The target was a PA2169 family four-helix-bundle protein from Sphingobacterium, possibly a single domain of it. The site was a helical face and an adjoining loop, approached by a nanobody. All structures and binding outcomes here were computed, and none was checked by experiment.

Target sequence: MDAVKKTVDLTNQLIGINNDRQTWYTKALNELTGIENLDLKSILEELLEQAKKFANELSPFVVINGQEPATNTTISGRFQFFWSDIRSTLAQLERKQLLVECEQIENTTRDLYKNVLDHAPHLSDKLVTVLQTQVEIHHMSYEKIHALK

Starting nanobody, numbered sequentially rather than by an antibody scheme: QVQLVESGGGLVQPGGSLRLSCAASGFTFSTSSMGWFRQDPGKEREFVAALRISLGATAYADSVKGRFTISRDNAKNTLYLQMNNPKPEDTAVYYCARIENYFPSPDPEDWDYWGQGTQVTVSS

Backbone model:
């Protein structure tokens, strides 16, 4: 597979998971109520905005190669498949259960970034720099989720 | 080491019922997604049902909705498939499967561990 197709495929996987993060955090934030959850709500808002920013920063690397950002990748397909069946259960989650799921989504995101960076020889230096920066920012936000547990 | 051991297969009459079990060990059950697939000889594995353990949320293939129920017992690290009103076309080898740490998928290639399978035969 040529370097352009590899770049587009890997970048689209990251765009897809960041779109899934946006969907998850948007719904989770709509279900959180009460002053006792203001700390959690603040962190989820940060993660939502981070996911938007990450997807926006990655889109140029797909568009400049004449493609459109993905709406259906293997990882995003898993989320989209299951999301239609679980969104109603979010209203019933306790704080602890919600935090566990948020952490698992962020773990999967971290692991996907690591997998993409393992293919760094196939990626442009500019993209690798963007990915490394996103990984650092993500790690700091992940630590905030972990600390609330 | 991860182990998934299916049991409960066998012969069942149309309109009867059968309960499959999958005993899981060697991983954190509570943060996994678990599922059931089935396979006819010479065909690819077909999605039947999935459960996100932490959420208790489920998904089903259209062909089994309303007839099959996926469930779990967290204390026993066991996944179940209750098969009510089975039809001859439900005859297959049934496999338990796992995805670590993320949402389930209807695509068998996304699942990272598989049991050995248990045969279910629905008589005519």
């Amino acid at each position: 597979m040529d370097a352009v197709k590899k770049t587009v495929d890997l970048t689209n996987q990251l765009i897809g998971i960041n779109n899934d993060r946006q969907t998850w955090y948007t719904k989770a934030l709509n279900e959180l109520t009460g002053i006792e959850n203001l700390d959690l709500k603040s962190i989820l808002e940060e993660l939502l905005e981070q996911a938007k920013k990450f997807a926006n920063e990655l889109s140029p690397f797909v568009v400049i190669n004449g493609q459109e950002p993905a709406t259906n990748t293997t990882i995003s397909g898993r989320f989209q498949f299951f999301w239609s069946d679980i969104r109603s259960t979010l209203a019933q989650l306790e704080r602890k259960q919600l935090l566990v799921e948020c952490e698992q989504i962020e773990n999967t995101t971290r692991d996907l970034y690591k997998n993409v960076l393992d293919h760094a020889p196939h990626l442009s230096d500019k993209l690798v720099t963007v990915l490394q920066t996103q990984v650092e920012i993500h790690h700091m936000s992940y630590e905030k989720i972990h600390a609330l547990k | 080491q991860v182990q998934l051991v299916e049991s409960g297969g066998g012969l069942v009459q149309p309109g009867g019922s059968l309960r499959l079990s999958c005993a899981a060990s060697g991983f954190t059950f509570s943060t996994s997604s678990m599922g059931w697939f089935r396979q006819d000889p010479g065909k690819e594995r077909e999605f039947v049902a999935a459960l996100r353990i932490s959420l208790g949320a489920t998904a089903y293939a259209d062909s089994v909705k309303g007839r099959f129920t996926i469930s779990r017992d967290n204390a026993k690290n066991t996944l179940y498939l209750q098969m009510n009103n089975p039809k001859p076309e439900d005859t297959a080898v049934y496999y338990c499967a796992r995805i670590e740490n993320y949402f389930p998928s209807p695509d068998p290639e996304d699942w990272d561990y598989w049991g050995q399978g248990t045969q279910v035969t629905v008589s005519s």

At the outset, the binder's CDR2 lay against target E101 and nearby hydrophobic residues, while CDR3 reached target W24, R78 and I105.

The first variant combined S54G->style changes at three positions, S54->G, L55->K and P104->D, and computed binding went down. In CDR2, S54 had hydrogen-bonded to target E101 and L55 had rested on target I86, L93 and E101; in CDR3, P104 had touched target F82. No reliable pose emerged, and the swaps could not be judged separately.

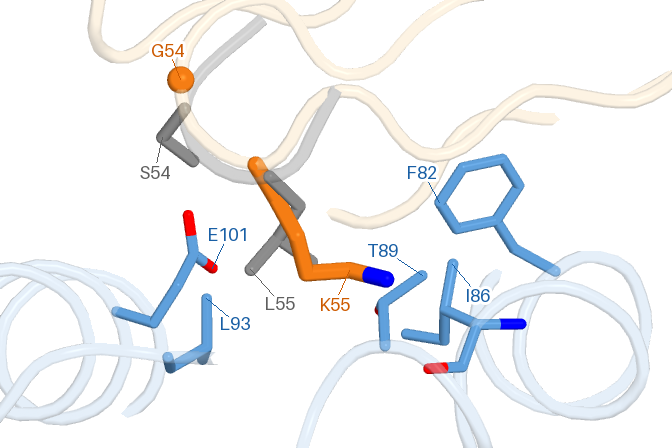
L55->K and S54->G on the earlier pose near target I86, L93 and E101, with old side chains gray, new ones orange and target residues blue. Here and below, any dashes link polar atoms that lie close in one sampled model; some don't hold up in repeat predictions, and the text doesn't count them.

With S105->P in CDR3, computed binding rose sharply, giving a new running best. Serine had packed against target R78, which proline only grazed. The pose shifted, and binder Y102 gained a hydrogen bond to target E101 while binder L55 reached target T89. Proline restricts the backbone, so it may have acted through loop shape.

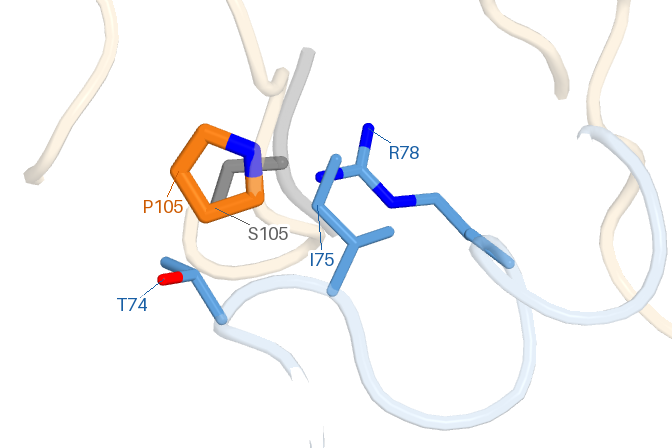
S105->P near target T74, I75 and R78, with the old binder laid onto the new pose.

Together, E100->D, F103->A and P105->S in CDR3 made binding far less likely, by the model, and left no dependable pose. E100 and P105 had scarcely met the target, whereas F103 had lain among target I17, D20, W24, F79 and I105. Losing that ring was a plausible cause, though it was not tested alone.

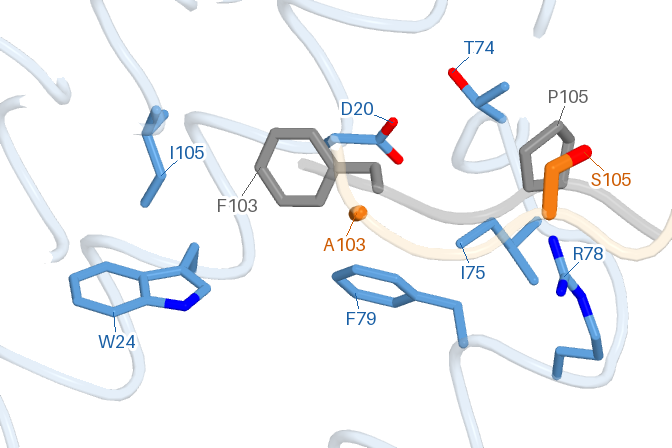
F103->A and P105->S on the earlier pose, near target W24, R78, F79 and I105.

L55->I raised computed binding and was carried forward. Isoleucine kept leucine's contacts with target T89, L93 and E101 and added Q97, while binder A59 gained target W83. Branching nearer the backbone perhaps fitted this patch better without sacrificing hydrophobicity.

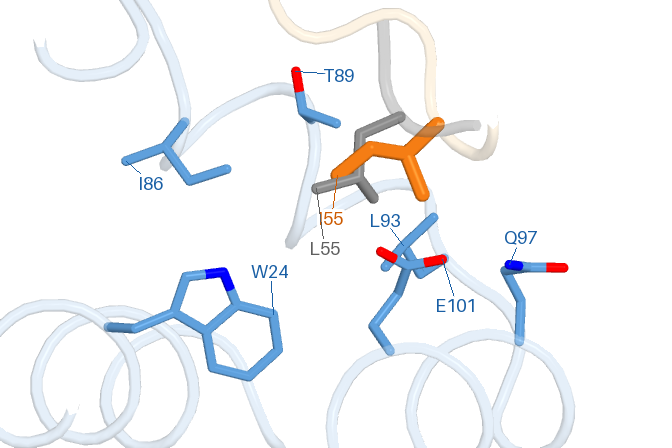
L55->I beside target T89, L93, Q97 and E101.

P106->D in CDR3 left computed binding about level and was not kept. Proline had touched target F81; aspartate lay against target R78 instead. Binder T58 lost its backbone hydrogen bond with target S84, a loss that the acid's nearness to arginine may have offset.

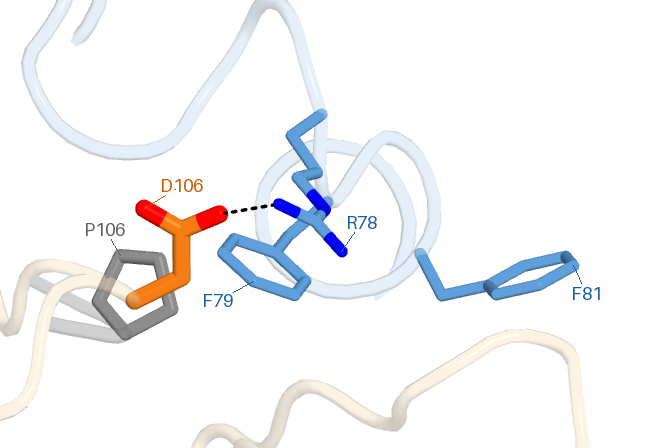
P106->D near target R78, F79 and F81.

After Y102->F, computed binding fell steeply. Tyrosine had hydrogen-bonded to target E101, packed against E101, Q104 and I105, and made a backbone hydrogen bond to target T108. Phenylalanine lost both bonds and settled toward target W24, W83 and I86, bonding to W83 through the backbone. The hydroxyl probably held the ring in place.

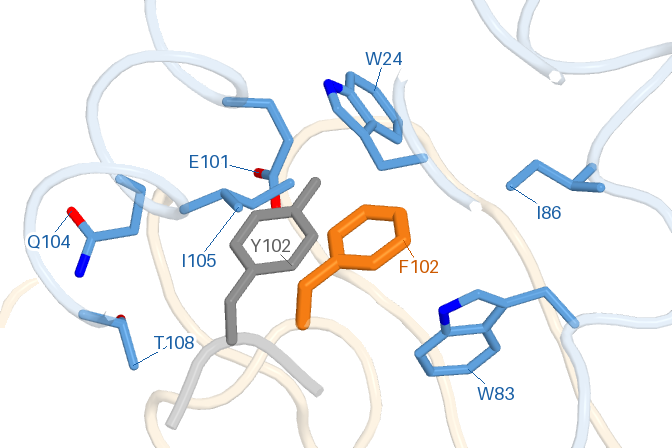
Y102->F among target W24, W83, I86, E101 and I105.

The model rated N101->Y in CDR3 about as likely to bind as the running best, which stayed. Asparagine had touched target T108; tyrosine also packed against target I17 and hydrogen-bonded to its backbone and to target D20. Binder F103 lost I17, however, so one ring may simply have displaced another.

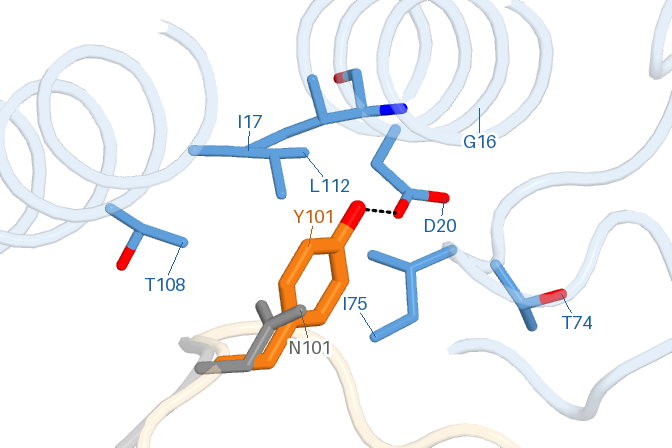
N101->Y near target I17, D20 and T108.

Combining A57->F, D107->Y and D110->V sent computed binding far down, with no trustworthy pose. A57 in CDR2 had sat against target W83 and T89, and both CDR3 aspartates had formed salt bridges with target R78. Crowding, lost charge pairing or both could have been responsible.

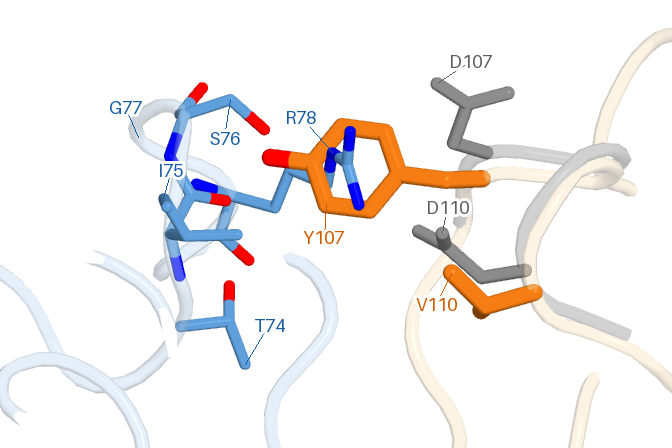
D107->Y and D110->V on the earlier pose, near target I75 and R78.

Y102->V made the design much less likely to bind, by the model. Valine still touched target Q104 and I105 but lacked tyrosine's hydrogen bonds to target E101 and T108, and binder F103 lost target I17. A short hydrophobic group apparently could not replace the long, polar-tipped ring.

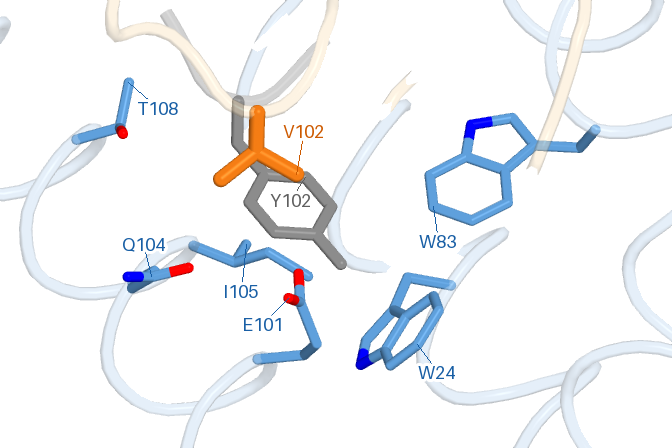
Y102->V near target E101, Q104, I105 and T108.

A large drop in computed binding followed R52->S in CDR2. Arginine had packed against target W83, formed a salt bridge with target E101 and hydrogen-bonded to target Q104. Serine, for which no convincing pose was found, presumably lacked the reach and charge to link them.

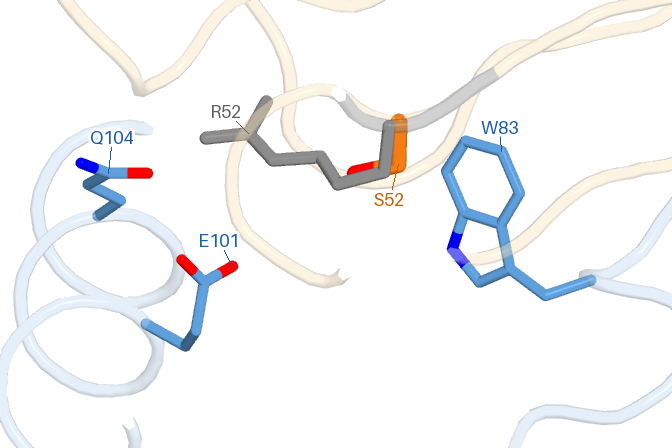
R52->S on the earlier pose, near target W83, E101 and Q104.

With S54->R, I55->K and P104->F together, computed binding dropped heavily and the pose became uncertain. The swaps removed serine's hydrogen bond to target E101, isoleucine's fit around target L93 and proline's contact with target W83. Extra positive charge near E101 did not rescue the combination, though no single swap could be blamed.

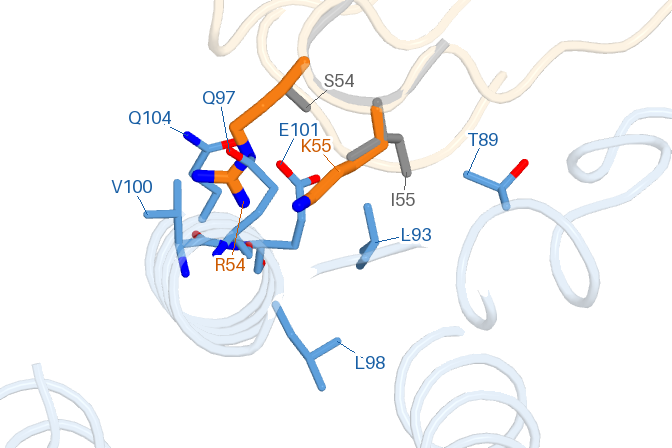
I55->K and S54->R on the earlier pose, near target L93, Q97 and E101.

P104->V alone lowered computed binding greatly. Valine touched target W83 as proline had, while binder F103 lost target F82. So small a contact change hardly explained the result; proline's hold on the CDR3 backbone may have mattered.

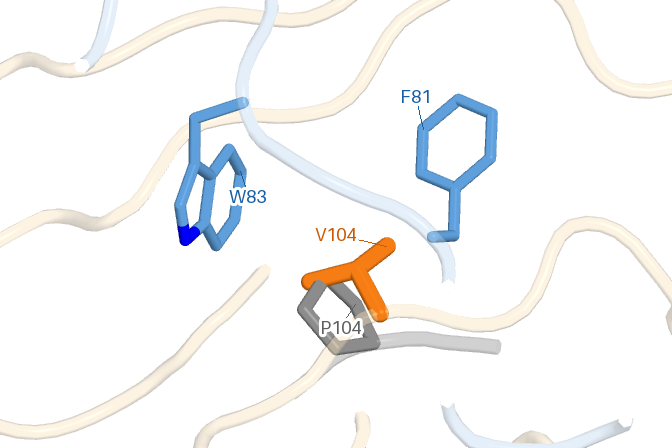
P104->V beside target F81 and W83.

By the model, S33->L in CDR1 left the nanobody far less likely to bind. Serine had only brushed target W83, and leucine yielded no credible pose. There was probably too little room beside the tryptophan for a larger side chain.

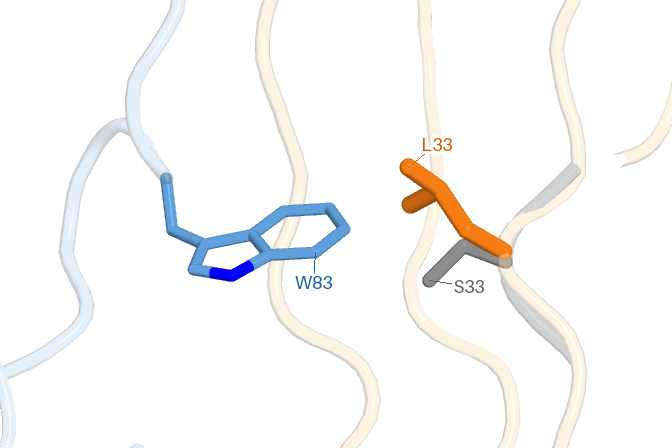
S33->L on the earlier pose, beside target W83.

Computed binding plunged with Y102->S, and the complex could not be placed reliably. Serine retained a hydroxyl but was presumably too short to carry it to target E101 or to cover target Q104 and I105 as tyrosine had.

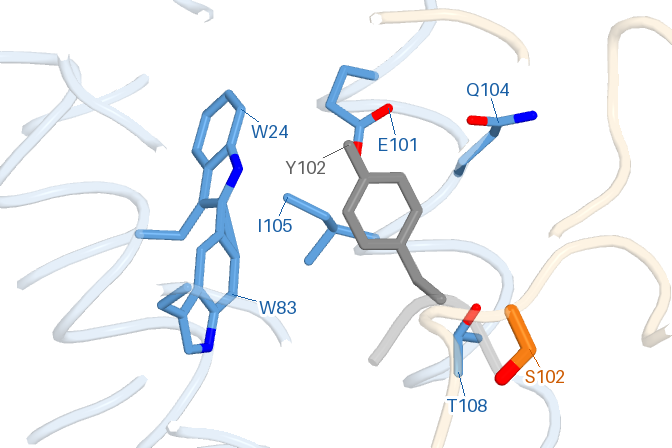
Y102->S on the earlier pose, near target E101, Q104 and I105.

For Y102->K, computed binding went far down. Instead of bonding to target E101, lysine formed a salt bridge with target D111 in a shifted pose. Binder R52 and A59 lost target W83, and binder T58 lost its backbone bond with target S84. The new charge pair seemingly could not repay those losses.

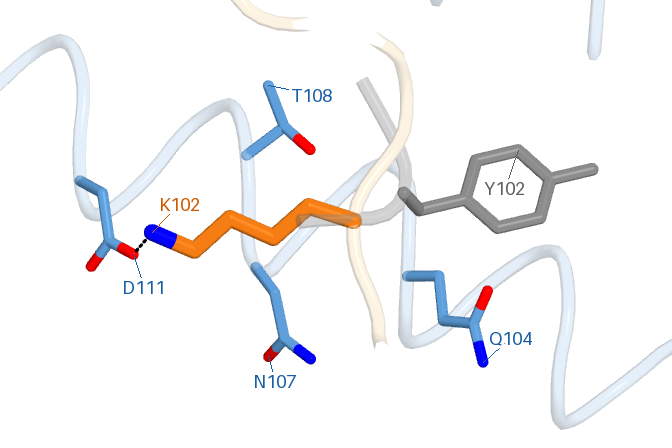
Y102->K near target Q104, T108 and D111, with the old binder laid onto the new pose.

P104->G produced a steep fall in computed binding. Glycine gave up proline's contact with target W83 and barely reached target F82, while binder Y102 lost its contacts with target Q104 and T108. A more flexible loop may have positioned the tyrosine less well.

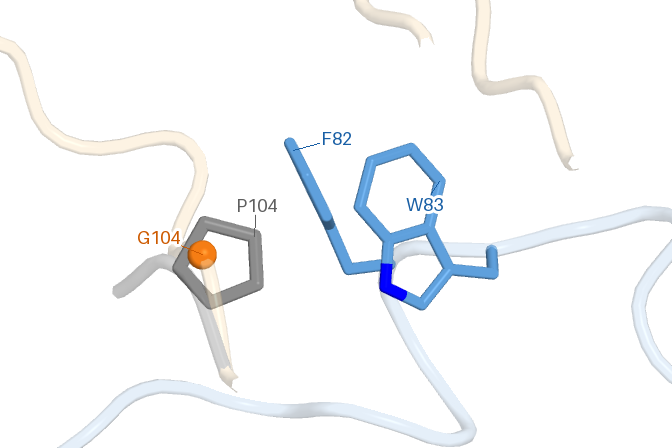
P104->G beside target F82 and W83.

The combination E100->D, N101->S and P105->S increased computed binding and became the running best. D100 and S101 only grazed target T108, and S105 only grazed target F81, but binder P104 gained packing against F81. The gain may have come from loop shape and belonged to no identifiable swap. Proline at 105 was dispensable in this setting, and since two of these swaps had earlier accompanied F103->A, suspicion of that alanine grew.

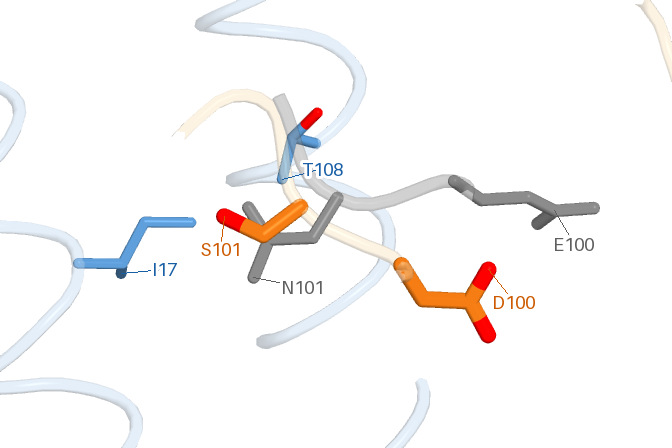
N101->S and E100->D near target I17 and T108.

P104->Y made binding much less likely, by the model. Proline had nestled against target F81, F82 and W83, and tyrosine kept only the latter two. Binder F47, I55 and F103 also lost target F81, Q97 and W24, respectively. As with valine and glycine, the loop probably missed proline's compact, rigid ring.

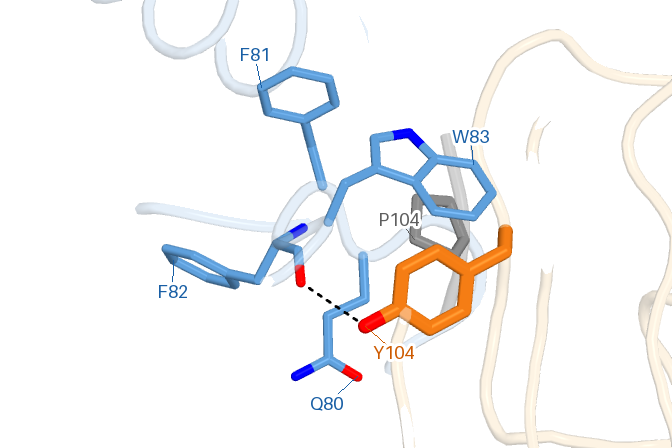
P104->Y beside target F81, F82 and W83.

The best design overall differed from the start by L55->I, E100->D and N101->S, with position 105 back at serine. Its modelled interface was confident, and it was far more likely to bind than the starting nanobody, by the model.

Final sequence: QVQLVESGGGLVQPGGSLRLSCAASGFTFSTSSMGWFRQDPGKEREFVAALRISIGATAYADSVKGRFTISRDNAKNTLYLQMNNPKPEDTAVYYCARIDSYFPSPDPEDWDYWGQGTQVTVSS

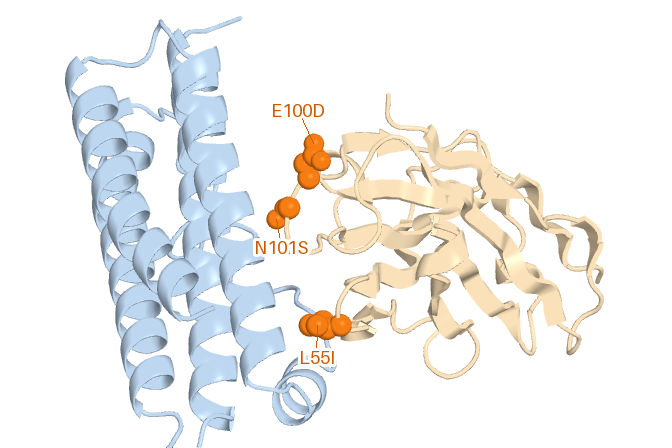
The final complex, with the target pale blue, the binder pale orange and side chains that differ from the start as orange spheres.

The predictions favored a binder that surrounded target E101 with suitable partners: a long, positive side chain at binder 52, a serine hydroxyl at 54 and a tyrosine at 102, where both ring and hydroxyl appeared necessary. They also favored close hydrophobic packing, with isoleucine at 55 against target T89 and L93, phenylalanine at 103 against target I17, W24 and I105, and proline at 104 against the aromatic run of target F81, F82 and W83. Small residues at binder 33 and 57 bordered W83, and binder T58 bonded to target S84 and D85. The evidence for 54, 57 and 103 came only from contacts and combined swaps.

Binder positions 100, 101, 105 and 106 tolerated some change. The predictions argued against adding bulk beside target W83, shortening binder R52, or replacing binder Y102 or P104, even when the replacement made new contacts of its own.